An arginine on the helical face of a LysR family transcriptional regulator sits where both chains of an antibody Fv converge, with acidic and aromatic side chains gathered around it. Every structure and outcome here comes from computation, and none has been checked by experiment.

Target sequence: MRHLECFLAVGEERHFGRAAERLGMEQPPLSQRIRRLEKELGAELFDRSGGQVALTAAGDVLMREAPALLRQHQRMRSLVKRAAETDPADPPRPWSAIY

Starting design: VH: EVQLVQSGAEVKKPGASVKVSCKASGYTFTDFFMYWVRQAPGQGLEWIGEIYPRIRWTNFNEKFKSRATLTVDTSTSTAYLELSSLRSEDTAVYYCARDGAGDYWGQGTLVTVSS VL: DIQMTQSPSSLSASVGDRVTITCKASQNVYSLLAWFQQKPGKAPKGLIYSASNLDSGVPSRFSGSGSGTDFTLTISSLQPEDFATYYCQQDSSYPWTFGQGTKVEIK

Predicted structure:
Amino acid sequence: MRHLECFLAVGEERHFGRAAERLGMEQPPLSQRIRRLEKELGAELFDRSGGQVALTAAGDVLMREAPALLRQHQRMRSLVKRAAETDPADPPRPWSAIY
Amino acid sequence: EVQLVQSGAEVKKPGASVKVSCKASGYTFTDFFMYWVRQAPGQGLEWIGEIYPRIRWTNFNEKFKSRATLTVDTSTSTAYLELSSLRSEDTAVYYCARDGAGDYWGQGTLVTVSS
Amino acid sequence: DIQMTQSPSSLSASVGDRVTITCKASQNVYSLLAWFQQKPGKAPKGLIYSASNLDSGVPSRFSGSGSGTDFTLTISSLQPEDFATYYCQQDSSYPWTFGQGTKVEIK
């Protein structure tokens, strides 16, 4: 999921250096994560040929899809943690008591 | 326990701005998207936009994009919605909500826009 | 924008009844649909996420089903505390949109 966070930052900044600064990381590791993501997806996500980084058509698709994947991953992590903390013999609070 | 505590009710004149705060506790603030929704009196729910605090990525309902700003202060685990150029139609209860399994909502902030 | 249409707009039922609320999306939202409960003067409260998964602490009498464009919230045995307005919401395509709500009244 870090790949998607990196992708979203680069996609918003349109600049690898500014995205790296936002993410608190060095630019070469950021570029490597993006290249790995492009290899995994089988498509380039950025066009680096000009003076400004631009999204490809595949990159535009991922800009729309990545937030949903990040949310689902975060939901999954929360559920796993909650299940690990919940003892079946220790029932949760009643729904009505939450209010 | 996850809690979202919002700032108090506001009364504003048309053309002013409002900044609503939402202080989070009971979870890792940077791990979850936070979104904002409003509800005009007697009306349904309207999504305003969202922020991912770790990277400060934002996305807005196009209806609000020119007037809304979403920010966070990760040192205080607090999210903010600023809405500018207020109109009477912006009178609503504004909610913050944490996205994730077990969505949690703030108590709401009534913003009243009247002359 | 994806329009979410709930049916019925309101209903009255007795304690113990099986209640079914439907939500139709104007285009495919896959399983990216949530259900919320709102009581008067209160914030909405999450019931179901991803079409069929119960939020934490939600009673097992609530269930969700469906995918694509047609979704259902079911309350298997209505209780007095279930008097509320119920909303569906899609988070498949921006902007996120809510159904108009279904008010459940107890006879």

The prefixes H: and L: mark the binder's heavy and light chains, and unprefixed residues belong to the target. Numbering runs sequentially along each chain, without a standard antibody scheme.

That arginine is R71. Around it lie the basic R75, R77 and R82, a nonpolar patch including L8, L23, P67 and L70, and the acidic E5. Each variant is built on the working design, the best so far, and compared with it.

## Variant 1: H:G100E

H:G100, in CDR-H3, only grazes R75. In the H:G100E variant, predicted recognition of the target is poorer, and the complex cannot be placed reliably. Glutamate looks like a natural partner for arginine, but this loop may need glycine's small size or backbone freedom.

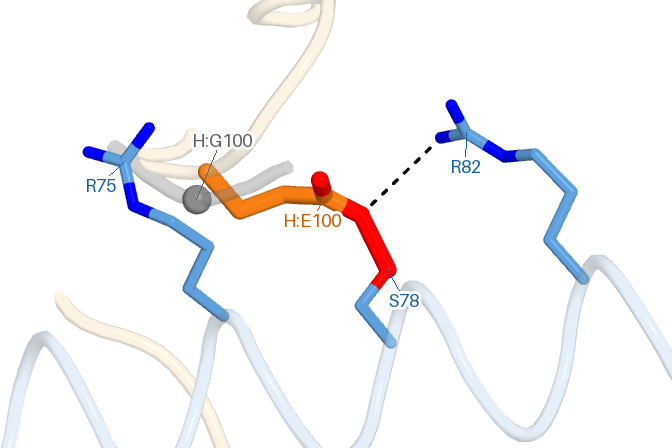
H:G100E near R75, S78 and R82, with the old side chain gray, the new one orange and target residues blue. In every panel, a dashed line is a polar contact in that particular model; the discussion ignores those that don't recur across predictions.

## Variant 2: H:D31T

H:D31, in CDR-H1, forms a salt bridge with R77 and a backbone hydrogen bond with Q74. With H:D31T, modelled binding improves, and this becomes the working design. Threonine hydrogen-bonds to R77 through both side chain and backbone, while H:F32 shifts from S78 onto R77. This closer fit may outweigh the lost charge pair.

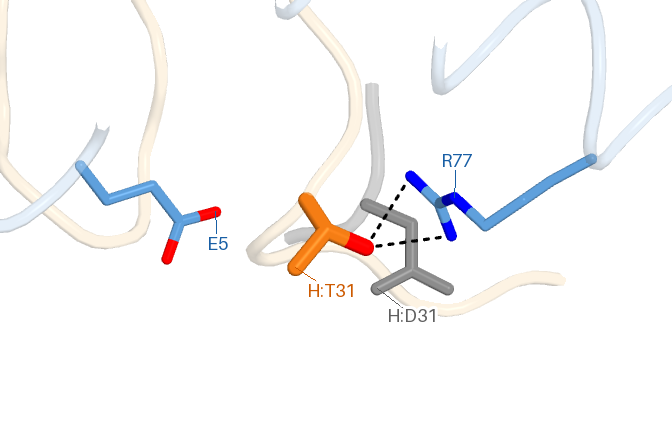
H:D31T with E5 and R77.

## Variant 3: H:I55L

H:I55, in CDR-H2, rests against E5, L8, A9 and L23 and makes a backbone hydrogen bond with R22. H:I55L is predicted to impair binding severely, leaving the binder's position uncertain. Leucine is equally large and greasy but branches farther from the backbone, so the patch probably selects for shape.

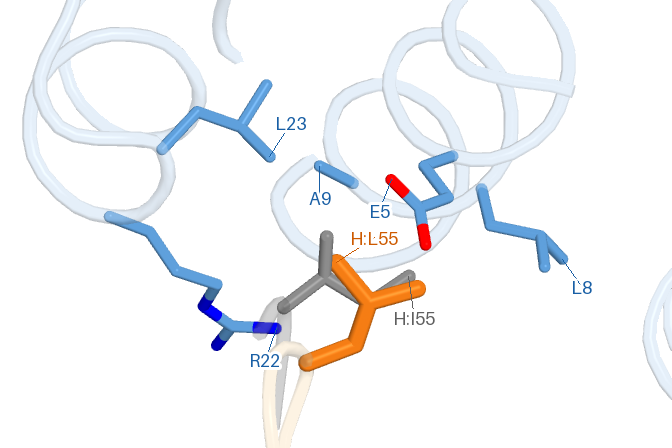
H:I55L among E5, L8, A9, R22 and L23.

## Variant 4: H:F33Y

H:F33, in CDR-H1, lies against P67, L70, R71 and Q74, with a backbone hydrogen bond to Q74. Computed affinity with H:F33Y falls far below that of the working design. No dependable structure emerges to explain why the added hydroxyl is so costly in this background.

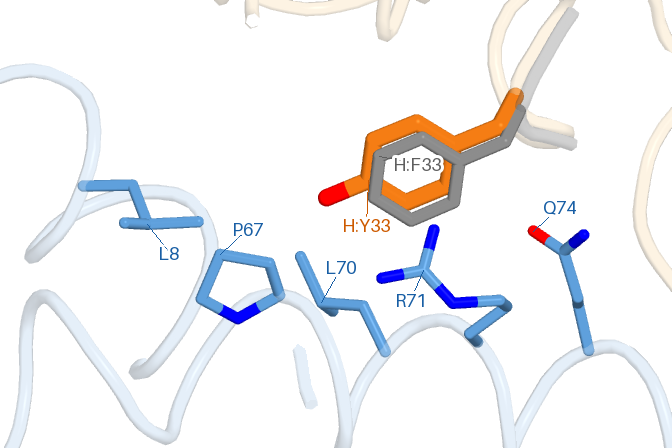
H:F33Y laid onto the earlier design's pose, beside P67, L70, R71 and Q74.

## Variant 5: H:F32H, H:R54K, H:W57I and L:D91L

H:F32 touches Q74 and R77, and H:W57 covers L8 and P67. H:R54 and L:D91 form salt bridges with E5 and R75, respectively. In this variant, predicted recognition is much poorer, with no settled arrangement. Removing an acid from R75 and shrinking aromatic surfaces could both hurt, but their effects cannot be separated.

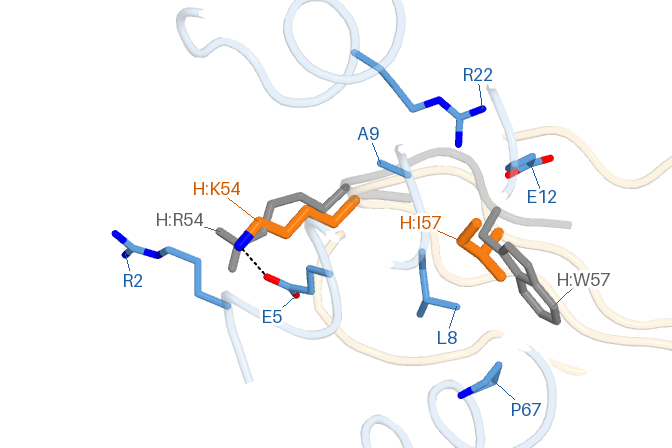
H:W57I and H:R54K near R2, E5, L8, E12 and P67.

## Variant 6: H:F33I, H:Y52G, L:Y49E and L:S56P

H:F33 sits beside R71, and H:Y52 hydrogen-bonds to E5 while leaning on L70. L:Y49 touches L79, and L:S56 touches R82. Relative to the working design, modelled binding deteriorates sharply, and the docking is unreliable. Stripping away several rings probably leaves nonpolar target surface uncovered, though no single edit can be blamed here.

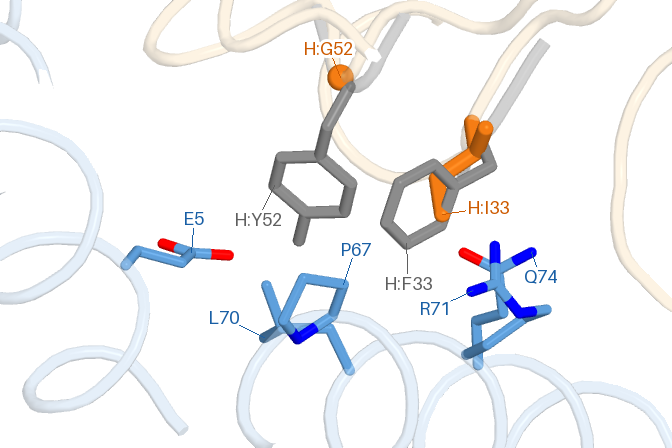
H:F33I and H:Y52G laid onto the earlier design's pose, near E5, P67, L70, R71 and Q74.

## Variant 7: L:W96F

L:W96, in CDR-L3, lies against R71. L:W96F is expected to make little difference to binding, and the working design stays as it is. Phenylalanine keeps the contact, suggesting that the smaller ring offers enough aromatic face for the arginine.

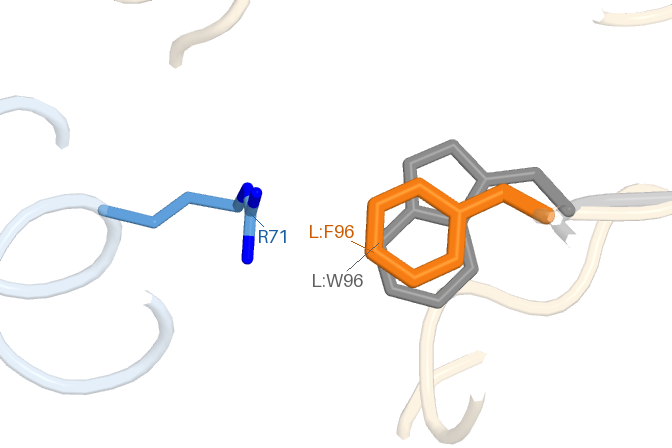
L:W96F beside R71.

## Variant 8: H:T31D, H:F32D, H:F33Y and L:Y94T

H:T31 hydrogen-bonds to R77, H:F32 and H:F33 both touch Q74, and L:Y94 hydrogen-bonds to R71. Predicted affinity is diminished, and the complex is poorly defined. Threonine may be too short to reach R71 as L:Y94 does, but the rewritten CDR-H1 could equally be responsible.

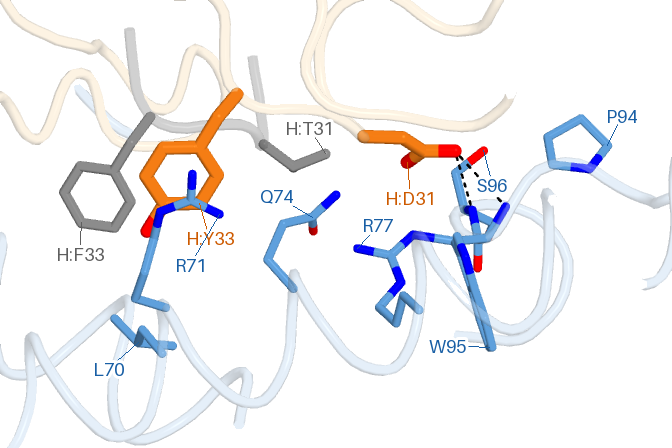
H:F33Y and H:T31D with L70, R71, Q74, R77 and W95.

## Variant 9: H:F33I

H:F33 spans the helical surface from P67 to Q74. In the H:F33I variant, computed recognition is far poorer, and no trustworthy placement is found. A branched aliphatic side chain probably cannot replace the broad, flat ring. This edit alone could account for variant 6, although its companions there may also do harm.

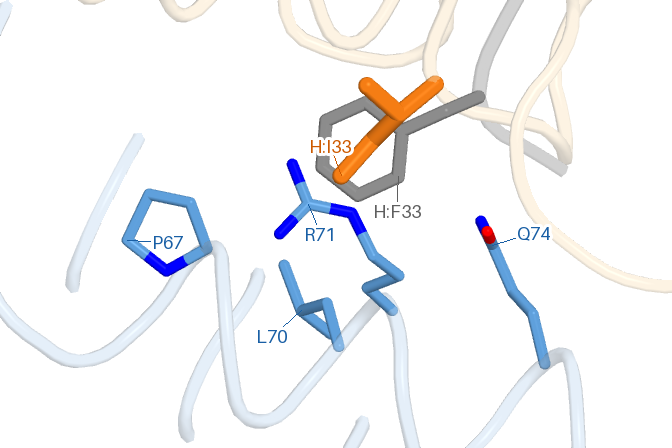
H:F33I against P67, L70, R71 and Q74.

## Variant 10: H:Y52K, H:D99Y, H:A101V and L:S56D

H:Y52 engages E5 and L70, and H:D99 forms salt bridges with R71 and R75. H:A101 touches R75, L79 and R82, the last shared with L:S56. Modelled binding deteriorates greatly, without a clear bound structure. Losing the acid between the arginines is a plausible cause, as is crowding in CDR-H3, but neither is isolated.

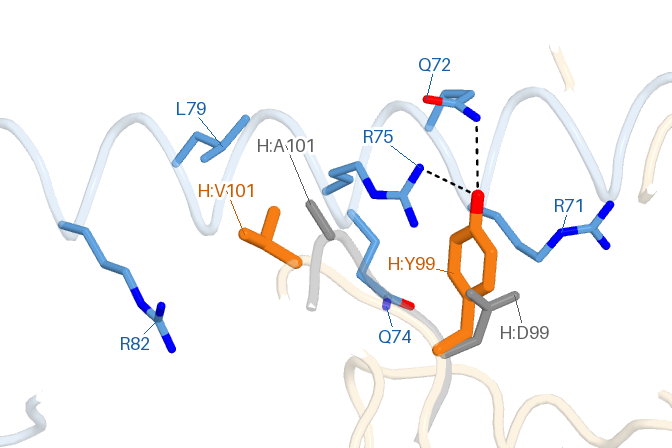
H:D99Y and H:A101V near R71, Q74, R75, L79 and R82.

## Variant 11: H:T31D, H:F32D, H:F33Y and H:D99N

The old CDR-H1 residues run along P67 to R77, while H:D99 pairs with R71 and R75. These edits are predicted to impair binding heavily, and the binder's orientation is unresolved. Asparagine keeps aspartate's shape but loses its charge. Since variant 8 shares the CDR-H1 edits and suffers less, charge at H:99 may matter, though those variants also differ at L:94.

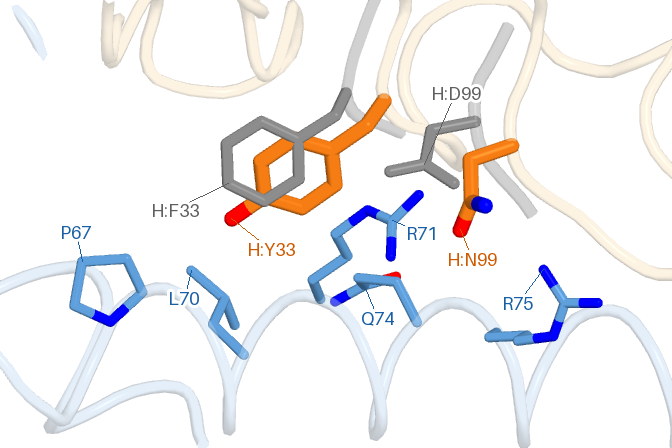
H:F33Y and H:D99N with P67, L70, R71, Q74 and R75.

## Variant 12: H:Y52H

H:Y52, in CDR-H2, hydrogen-bonds to E5 and rests on both E5 and L70. Expected affinity with H:Y52H drops steeply, and no convincing complex forms. Histidine is shorter and more polar, so it may be unable to reach the acid while covering the leucine. The glycine and lysine tried here also lack tyrosine's hydroxyl-bearing ring.

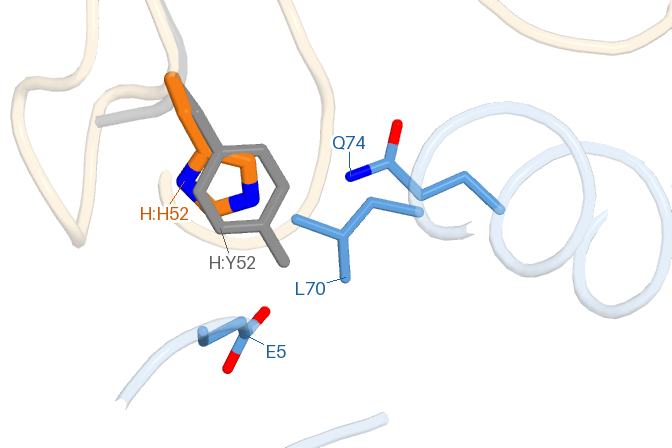
H:Y52H near E5, L70 and Q74.

## Variant 13: H:E50G

H:E50, in CDR-H2, forms a salt bridge with R71. In the H:E50G variant, predicted recognition is much poorer, and the binding geometry is uncertain. R71 probably needs this acid even with H:D99 present, although glycine could also leave a cavity or loosen the strand.

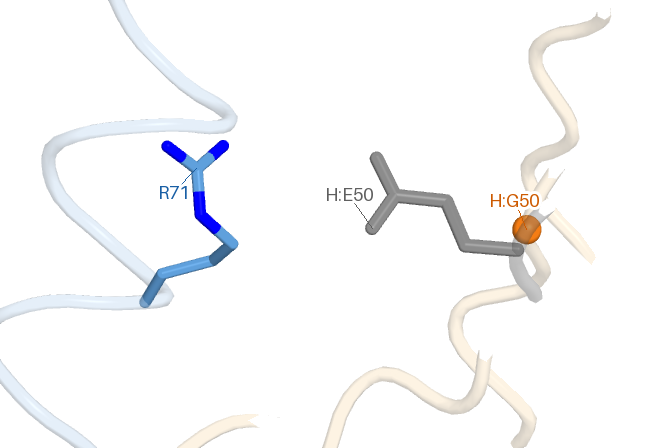
H:E50G beside R71.

## Variant 14: H:T31D, H:R54K, H:W57I and L:S52N

H:T31 bonds to R77, H:R54 pairs with E5, and H:W57 covers L8 and P67. L:S52 has no lasting target contact. Modelled binding deteriorates. Lysine preserves the E5 salt bridge and asparagine stays clear of the target, while isoleucine touches L8 and E12 but leaves P67. H:D31 bonds to Q74 through its backbone, and both it and H:F32 lose R77. Reduced coverage of P67 and R77 may contribute.

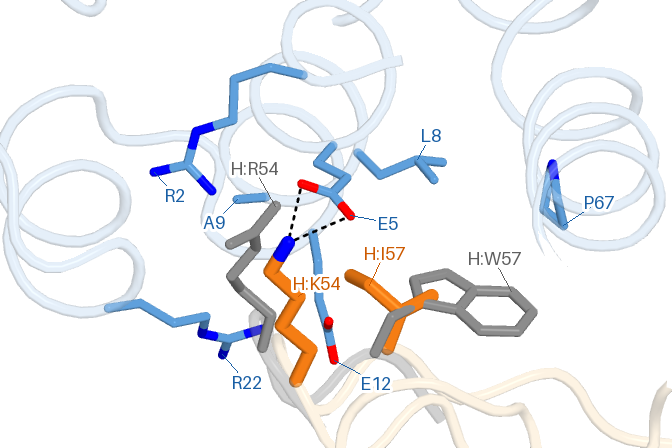
H:W57I and H:R54K near E5, L8, E12 and P67.

## Variant 15: H:T31D, H:F33Y, H:Y104G and L:W96F

H:T31 bonds to R77, H:F33 and L:W96 both touch R71, and H:Y104 makes no persistent target contact. Together, the edits are predicted to improve binding, and all are carried into the working design.

H:Y33 retains the old ring's contacts and adds a hydrogen bond to the backbone of P67. L:F96 stays on R71, H:D31 only brushes Q74, and H:F32 returns from R77 to S78. The new bond may help, but H:F33Y fared badly alone, and also alongside H:T31D in variants 8 and 11. Its effect evidently depends on its surroundings, and the credit belongs to the combination.

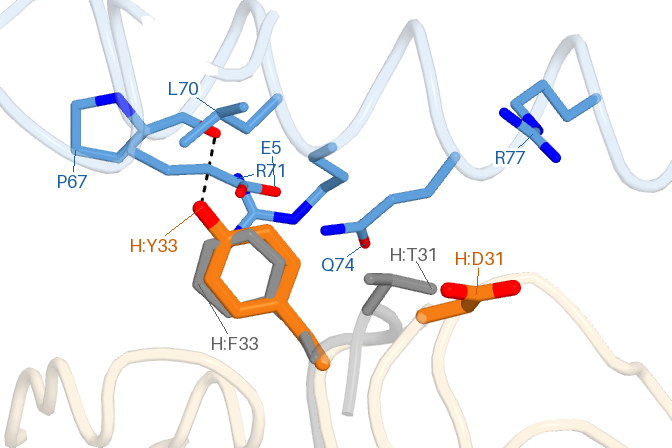
H:F33Y and H:T31D with P67, L70, R71, Q74 and R77.

## Variant 16: L:Y30G

L:Y30, in CDR-L1, has no regular contact with the target. Computed affinity with L:Y30G improves over the working design, and the edit is kept. Glycine makes no contact either, so the contacts do not explain the gain. An indirect effect on loop shape is possible.

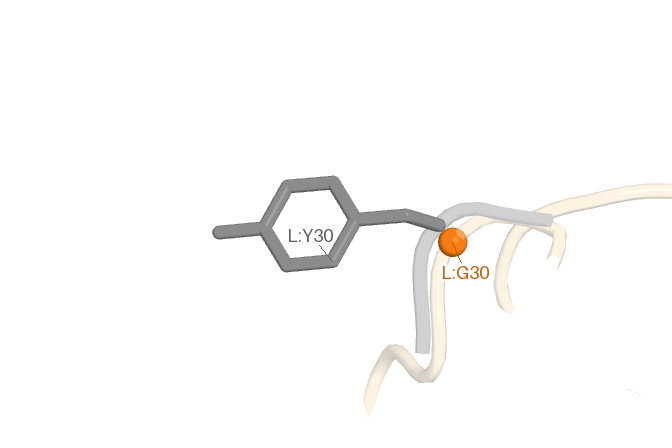
L:Y30G, with no target residue close enough to draw.

## Variant 17: L:S93G

L:S93, in CDR-L3, likewise lacks a consistent target contact. In the L:S93G variant, predicted recognition is essentially intact, and the edit is not adopted. Glycine also stays off the target, so the serine side chain appears to contribute little.

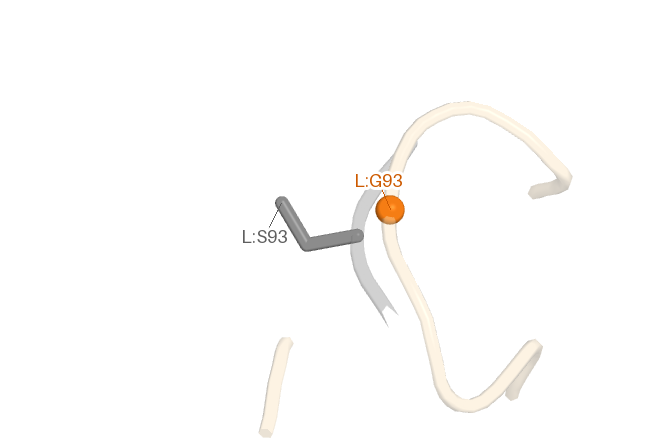
L:S93G, with no target residue near enough to show.

## What the target wants

The best design is variant 16, carrying H:F33Y, H:Y104G, L:Y30G and L:W96F, with H:31 back at its original aspartate. Its predicted binding is far better than that of the starting design, and its modelled interface is moderately confident.

Final design: VH: EVQLVQSGAEVKKPGASVKVSCKASGYTFTDFYMYWVRQAPGQGLEWIGEIYPRIRWTNFNEKFKSRATLTVDTSTSTAYLELSSLRSEDTAVYYCARDGAGDGWGQGTLVTVSS VL: DIQMTQSPSSLSASVGDRVTITCKASQNVGSLLAWFQQKPGKAPKGLIYSASNLDSGVPSRFSGSGSGTDFTLTISSLQPEDFATYYCQQDSSYPFTFGQGTKVEIK

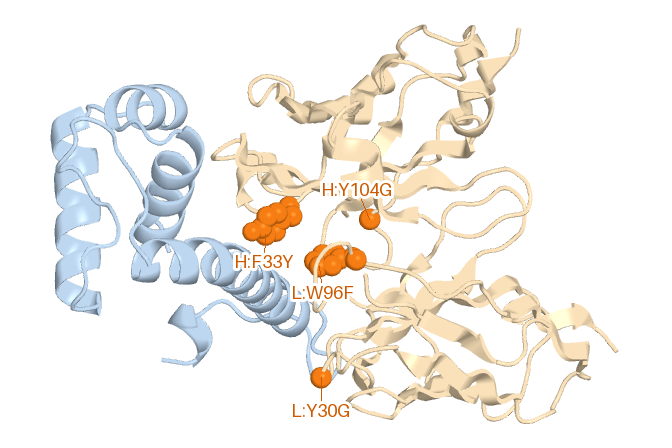
The whole final complex, with the target pale blue, the binder pale orange and side chains that differ from the start as orange spheres.

The predictions favor acids and aromatic rings around R71 and R75. H:E50 and H:D99 pair with R71, while H:D99 and L:D91 pair with R75. The evidence is clearest for H:E50, the only one of these acids edited alone. L:Y94 supplies a hydrogen bond to R71, and either tryptophan or phenylalanine serves at L:96.

Across the nonpolar patch, the predictions favor precise shapes: tyrosine at H:52, isoleucine at H:55 and a ring at H:33, where tyrosine is favored only in combination with other edits. More tentatively, they support tryptophan at H:57 and a positive charge at H:54, facing E5. H:31 can be threonine or aspartate depending on context, and glycine at L:30 helps without touching the target.

They argue against removing the central acids, putting glutamate at H:100 simply because arginines are nearby, and assuming that conservative swaps such as H:I55L or H:Y52H are harmless.